# Nanobody mutations against a UBC core domain-containing protein

Target, a UBC core domain-containing protein from Thraustochytriaceae: MANVIVPRSFKLLEELEQGEKGGGVPANHAGFISYGLNDSEDITLSYWNASIIGPQNTALGDRIYSLKIYCDESYPDHPPLVTFITKINMNGVDQNTGRCAKMPGWNRDCSIATCLCYLREQMVRASKLQQPPENSEY

Starting nanobody (both chains are numbered sequentially): DVQLQESGGGLVQAGGSLRLSCAASGSLSSYLGVGWWRQAPGKEREFVARILKIGTIRLADSVKGRFTISIDSAENTLALQMNRLKPEDTAVYYCFASGAPTYWGQGTQVTVSS

Modelled complex:
């Protein structure tokens, strides 16, 4: 069978289904990450929302972080553009805009869930940093 | 999509109590967190209280000791018990459920007269 490159829309539809079922994340992130389309009628599958619960036993612990995500027309060759709505002091997140730096090691097999799990893992490393007031937004 | 509908708002004298309810069309236990925000005229929205899916409760410092948040699983409703109300608590109170996106109710007015 020849190798088949999965089209953008097919990949994003699978991600949408996994997001709705609570799948697509390892067990240690299950129940702490949610993602889906901003508008269920967005046939371009470009604009997404996400939420992350900060890791327990950290300065970010039990905080709810809202994020917006943009998948351009070259996704998944291009990583998603991820921006925090909820303020966070964490390496790789612009303090003025909430824009996240590109995830290291992105490739076509990565996903929106991959980015969110990566960010939640980085939150553990930010555990000693002083955080903005809980629920403050950019 | 979940639909959220607040009730229980109204006019109350300072020192009084109100109980807000938020009815949901889908299971509240499926969201990462559920809770309440409020917005007073001319001010930005202010966090009030929330319950996480994992059970942890957080209240804003301004309402600690006066407000209690709870879920009635049998009725699938979120409640906010507000005691010792002050004029500063006057606001529209919004129920929320944190998914992707976060869902909001239309709000219920609470007015505390001095």
């Amino acid at each position: 069978m020849a190798n088949v490159i999965v089209p953008r829309s097919f990949k994003l539809l699978e991600e949408l289904e996994q997001g709705e079922k609570g799948g697509g994340v390892p067990a240690n992130h299950a129940g702490f990450i949610s993602y889906g389309l901003n508008d269920s009628e967005d046939i371009t599958l470009s604009y997404w929302n996400a939420s992350i619960i900060g890791p327990q036993n950290t300065a970010l612990g039990d905080r709810i972080y809202s994020l917006k995500i943009y998948c351009d027309e070259s996704y998944p060759d291009h990583p998603p553009l991820v921006t925090f709505i909820t303020k966070i002091n964490m390496n790789g997140v612009d303090q003025n805009t909430g824009r996240c730096a590109k995830m290291p090691g992105w490739n076509r097999d990565c996903s929106i869930a991959t980015c969110l799990c990566y960010l939640r893992e980085q939150m553990v490393r930010a555990s000693k940093l002083q955080q903005p007031p809980e629920n403050s937004e950019y | 999509d979940v639909q959220l509908q607040e009730s229980g708002g109204g006019l109350v004298q300072a020192g009084g109590s109100l109980r807000l309810s938020c009815a949901a069309s889908g299971s509240l236990s499926s969201y990462l967190g559920v809770g309440w925000w409020r917005q007073a005229p001319g001010k930005e929205r202010e966090f009030v209280a929330r319950i996480l899916k994992i059970g942890t409760i957080r209240l804003a410092d301004s309402v600690k000791g006066r407000f209690t948040i709870s879920i009635d699983s049998a009725e699938n409703t979120l409640a906010l018990q507000m005691n010792r109300l002050k004029p500063e608590d006057t606001a529209v109170y919004y129920c929320f459920a944190s998914g992707a996106p976060t869902y909001w109710g239309q709000g219920t007015q609470v007015t505390v007269s001095s």

All structures and outcomes here are computed predictions, with no laboratory measurement behind them.

## Round 1: P101Y

Does P101Y do anything to binding?

Prediction: Yes, it strengthens it. In the binder's CDR3, tyrosine rests against target N49 as proline does, while neighboring A100 gains a backbone hydrogen bond to target S34. Removing the rigid proline may let the loop settle. This design becomes the baseline, the best so far, on which further mutations are made.

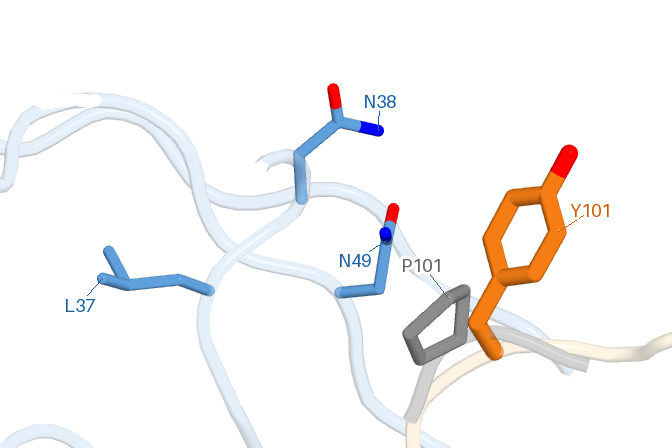
P101Y near target L37, N38 and N49, with the old side chain gray, the new one orange and target residues blue. These views use one predicted model apiece and draw its polar contacts as dashes; the description keeps to bonds found in a majority of the models.

## Round 2: L32E + G99D

Does L32E + G99D tend to improve or spoil binding?

Prediction: It spoils it badly, and no reliable pose emerges. In the baseline, CDR1's L32 lies against target F32, I33, S34, S51 and I53, and CDR3's G99 backbone hydrogen-bonds to target S51. Burying acids on this uncharged, partly hydrophobic surface is probably costly, though either mutation could be responsible. Neither is kept.

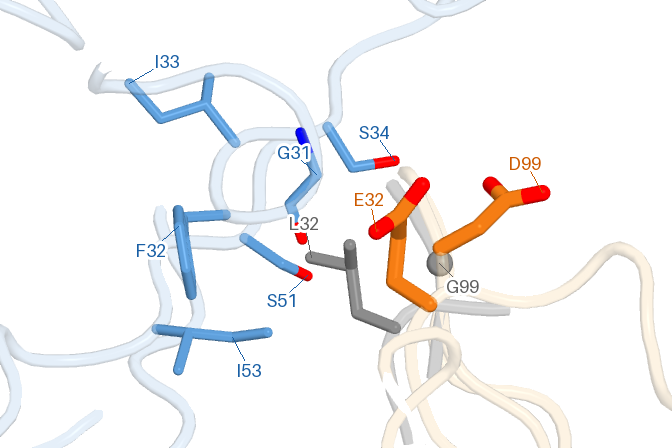
L32E + G99D near target F32, I33, S34, S51 and I53.

## Round 3: A100R

Does A100R leave binding better or worse than the baseline?

Prediction: Worse. Arginine preserves this CDR3 position's backbone bonds to target S34 and A50 and its contact with Y35, then adds contact with G36 and a hydrogen bond to the L37 backbone. Elsewhere, binder T56 meets target D62, but binder R58 loses its bond to the target G61 backbone. The larger side chain may shift the binder unfavorably. Alanine stays.

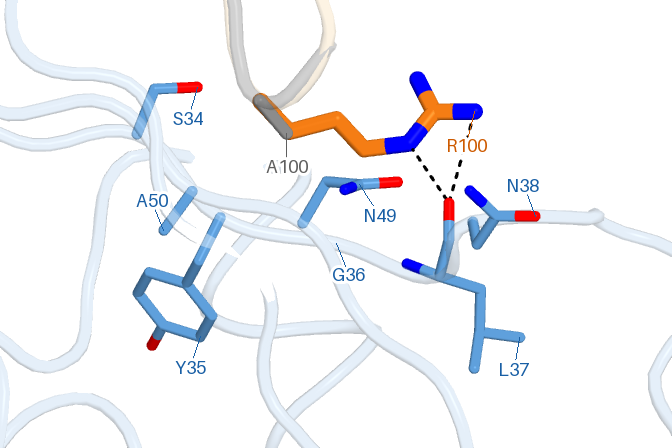
A100R near target S34, Y35, G36, L37 and A50.

## Round 4: A100T

What happens to binding in the A100T variant?

Prediction: It falls sharply. Threonine adds hydrogen bonds to target S34 and the Y35 backbone and touches G36 and N49. However, alanine's backbone bond to target A50 disappears, as does binder R58's bond to target G61. A branched side chain may fit poorly so close to the target's strands, despite the new bonds. The baseline stands.

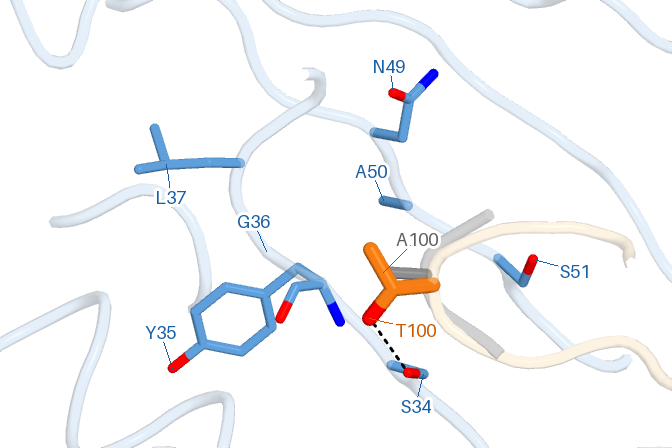
A100T near target S34, Y35, G36, N49 and A50.

## Round 5: S98Q + G99N

Is S98Q + G99N a cause for concern?

Prediction: No, it should enhance binding. In CDR3, serine only touches target I64, whereas glutamine also hydrogen-bonds to S51 and S66. Asparagine retains glycine's backbone bond to target S51 and adds contact with S34. Binder L32 and T56 reach target I64 and D62, respectively, though binder R58's bond to G61 is lost. Neutral amides plausibly suit these serine hydroxyls, but the credit cannot be divided. Both mutations join the baseline.

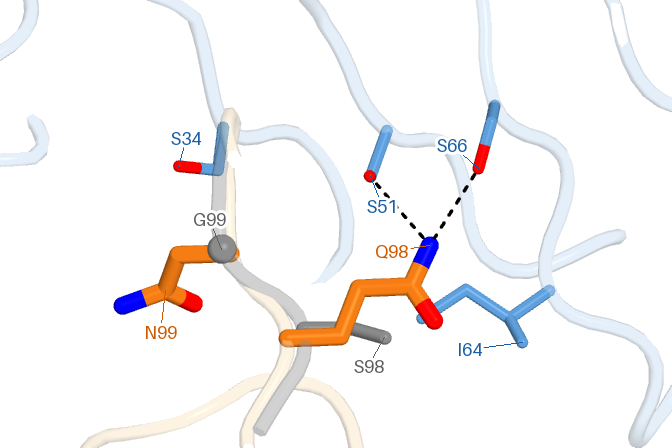
S98Q + G99N near target S34, S51, I64 and S66.

## Round 6: Y101R

Does Y101R damage the interface?

Prediction: No, it likely benefits binding. The CDR3 tyrosine only grazes target N38 and N49. Arginine lies against both and hydrogen-bonds to the N38 backbone, so a long, flexible donor seems to suit this polar edge. R101 is carried forward.

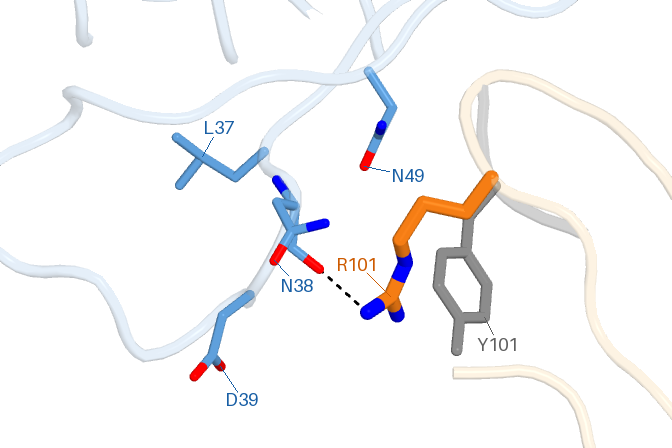
Y101R near target L37, N38, D39 and N49.

## Round 7: A100S + T102W

Does A100S + T102W have any effect on binding?

Prediction: Yes, it weakens it. Serine reproduces alanine's backbone bond to target S34 and contacts with Y35 and N49. Next along CDR3, T102 has no lasting target contact, while tryptophan hydrogen-bonds to target S66. These contacts do not explain the decline or single out either mutation. Both are dropped.

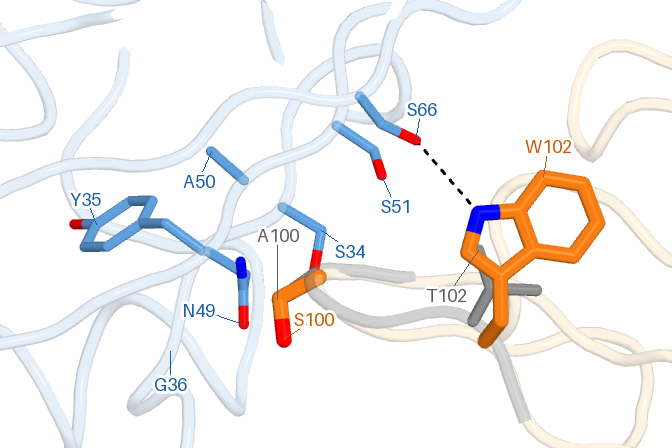
A100S + T102W near target S34, Y35, N49 and S66.

## Round 8: T56S

Does T56S tend to help or hinder binding?

Prediction: It seems to do neither. Both residues touch target D62 from CDR2, suggesting that threonine's methyl group matters little. Binder A100 loses contact with target N49 at no evident cost. The baseline keeps threonine.

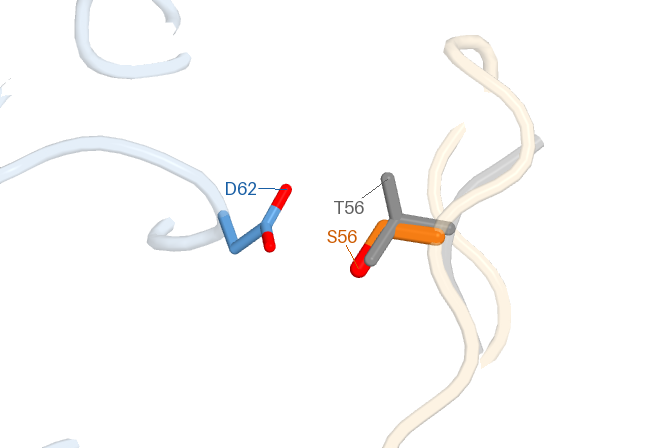
T56S beside target D62.

## Round 9: Q98A + R101P

Is binding better or worse with Q98A + R101P?

Prediction: Much worse. Alanine still touches target I64 but cannot make glutamine's hydrogen bonds to S51 and S66. Proline still touches target N49 but gives up arginine's contact and bond with N38. Other contacts rearrange, yet the loss of polar anchors at both CDR3 positions is the likeliest explanation. The baseline is unchanged.

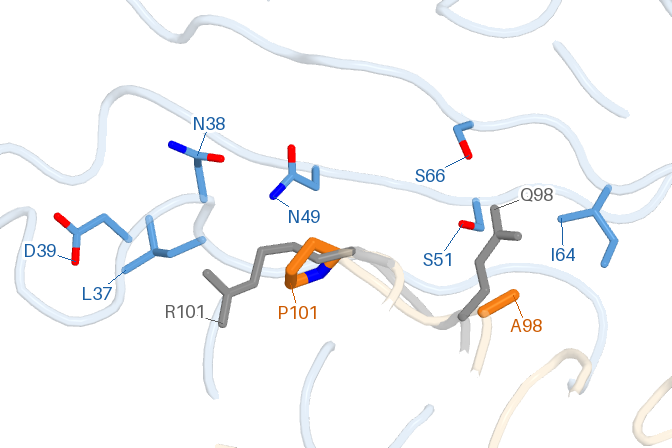
Q98A + R101P near target N38, N49, S51, I64 and S66.

## Round 10: T102D

What becomes of binding with T102D?

Prediction: It drops steeply. Neither residue makes a steady target contact from this CDR3 position. However, binder Q98 loses its bond to target S51, and binder L32 and R58 lose packing against target I64 and E134, respectively. The new charge may disturb the interface indirectly, though the cause is unclear. Threonine remains.

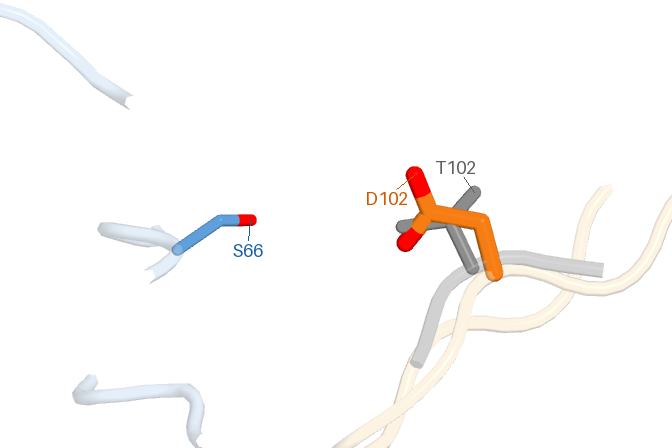
T102D near target S66.

## Round 11: R58Q

Is there reason to worry about R58Q?

Prediction: Yes, binding worsens greatly. In CDR2, arginine lies against target E134 and forms a salt bridge with it. Glutamine hydrogen-bonds to E134 and the target D62 backbone, but neutral bonds apparently cannot replace the charge pair. Binder L32's contact with target I64 and binder Q98's bond to S51 also vanish. Arginine is retained.

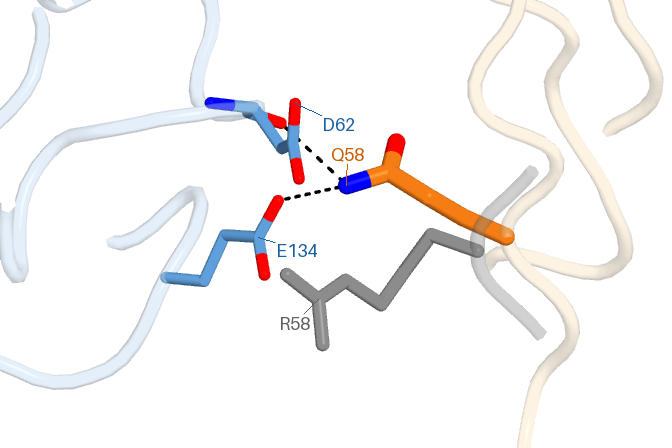
R58Q near target D62 and E134.

## Round 12: L32W

Does L32W harm the interface?

Prediction: Yes, binding likely suffers severely, with no dependable pose. CDR1's leucine nestles among target F32, I33, S34, S51, I53 and I64. Tryptophan is also hydrophobic, but its rigid rings are probably too large for this spot. Leucine stays.

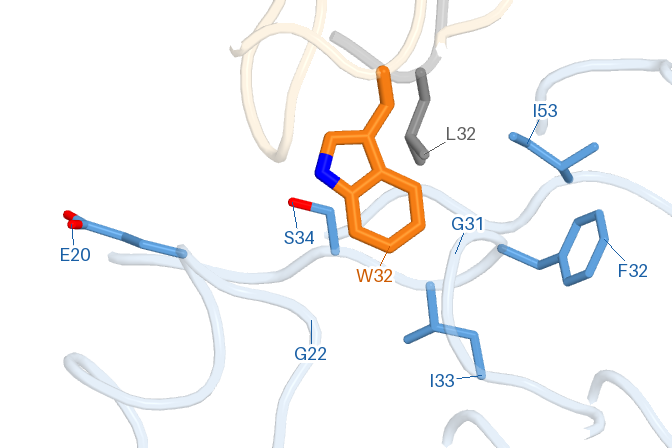
L32W near target F32, I33, S34 and I53.

## Round 13: L32P + I54T

Does L32P + I54T change binding at all?

Prediction: Yes, it weakens it greatly. Of leucine's broad footprint, proline retains only target I53. In CDR2, isoleucine touches target F32 and I53, while threonine touches F32 and Q56. Binder Q98 and A100 also lose their bonds to target S51 and S34, respectively. Reduced hydrophobic coverage probably loosens the fit, though the mutations' shares are unknown. Neither is kept.

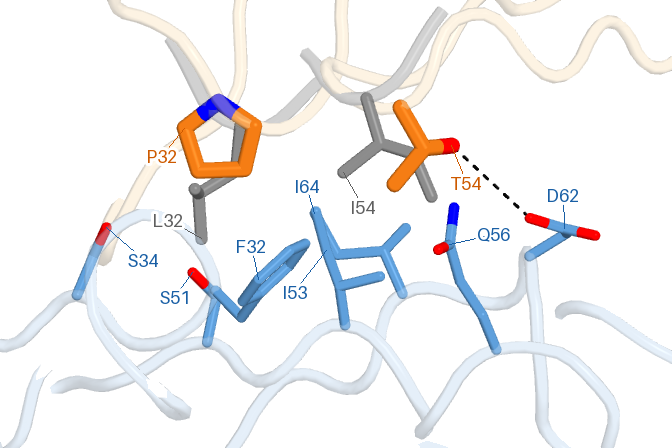
L32P + I54T near target F32, S34, I53, Q56 and I64.

## Round 14: L52V + R58N

Does L52V + R58N tend to improve or impair binding?

Prediction: It impairs it substantially. Valine keeps leucine's contact with target I64 but exchanges D62 for I53. Asparagine only brushes target D62 and E134, forfeiting arginine's salt bridge, and binder R50 loses its bond to the D62 backbone. Given R58Q, the missing charge could account for the decline, leaving valine's effect uncertain. Both CDR2 mutations are discarded.

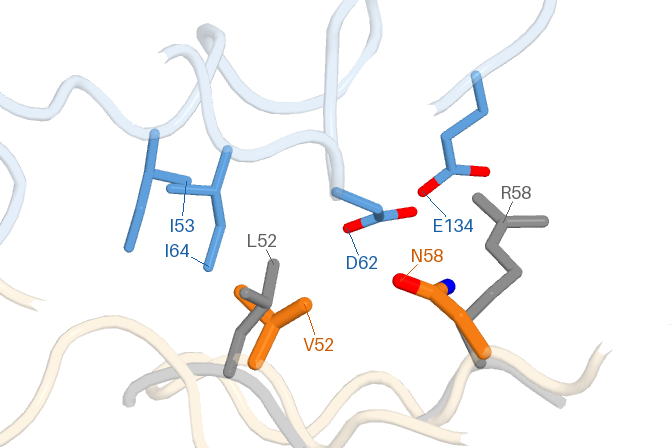
L52V + R58N near target I53, D62, I64 and E134.

## Round 15: Q98E + R101N

Does Q98E + R101N bind better or worse than the baseline?

Prediction: Worse. Glutamate touches target I64 but loses glutamine's bonds to S51 and S66, perhaps because it replaces a donor group with a charge. Asparagine trades arginine's hold on target N38 for hydrogen bonds to N49 and the L37 backbone. Either CDR3 change could contribute, and the baseline holds.

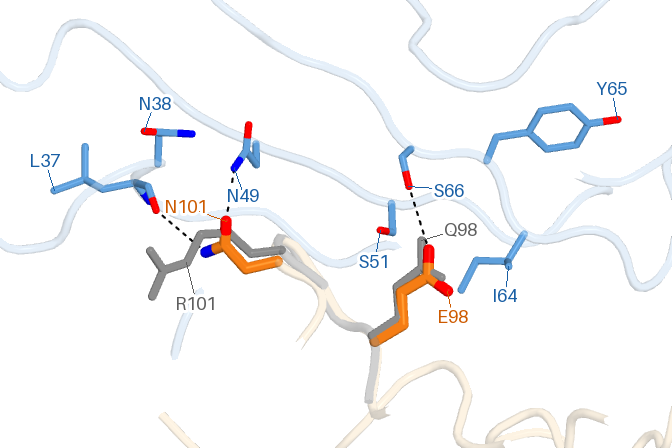
Q98E + R101N near target L37, N38, N49, S51, I64 and S66.

## Round 16: R50P

What happens to binding with R50P?

Prediction: It declines sharply, and the binder adopts a different pose. CDR2's arginine forms a salt bridge with target E134 and hydrogen-bonds to N135 and the D62 backbone. Proline touches only target I53. It removes those polar links and may also distort the binder's backbone. Arginine stays.

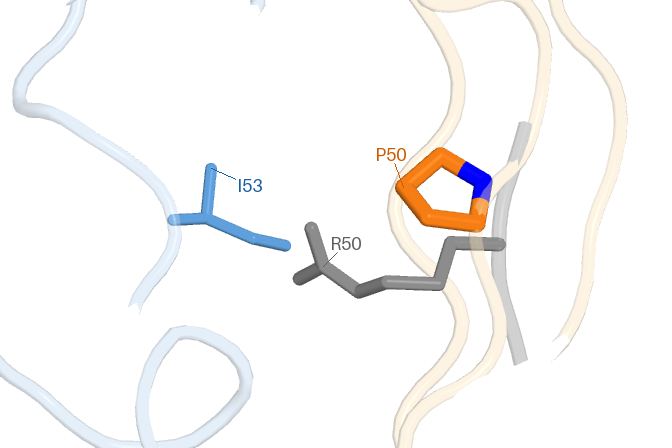
R50P near target I53, with the old binder laid onto the new pose.

## The final design

The best design comes from round 6 and carries S98Q + G99N + P101R. It is predicted to bind far better than the starting nanobody, with a confidently modelled interface.

Final sequence: DVQLQESGGGLVQAGGSLRLSCAASGSLSSYLGVGWWRQAPGKEREFVARILKIGTIRLADSVKGRFTISIDSAENTLALQMNRLKPEDTAVYYCFAQNARTYWGQGTQVTVSS

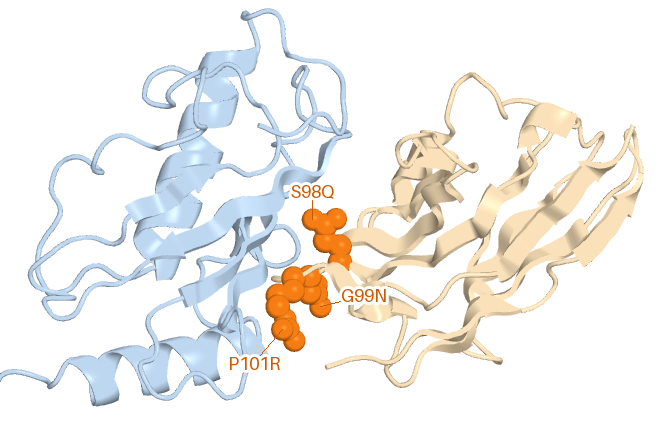
The final complex, with the target pale blue, the binder pale orange and side chains that differ from the start as orange spheres.

## What this target wants

The predictions favor a medium-sized hydrophobic side chain at binder position 32, with leucine covering the target's F32, I33, I53 and I64. Binder L52 and I54 extend that coverage, although neither is tested alone. Positive charge is favored opposite target E134, supplied by binder R50 and R58.

In CDR3, the preferred combination is neutral amides at 98 and 99 facing target S34, S51 and S66, a small alanine at 100, and arginine at 101 reaching target N38. Binder position 56 accepts serine or threonine.

The predictions argue against tryptophan at binder position 32, larger side chains at 100, aspartate at 102, and giving up the arginines at 50 or 58. Every variant with an added acid fares worse, though most include a second mutation. Extra hydrogen bonds alone do not ensure better predicted binding.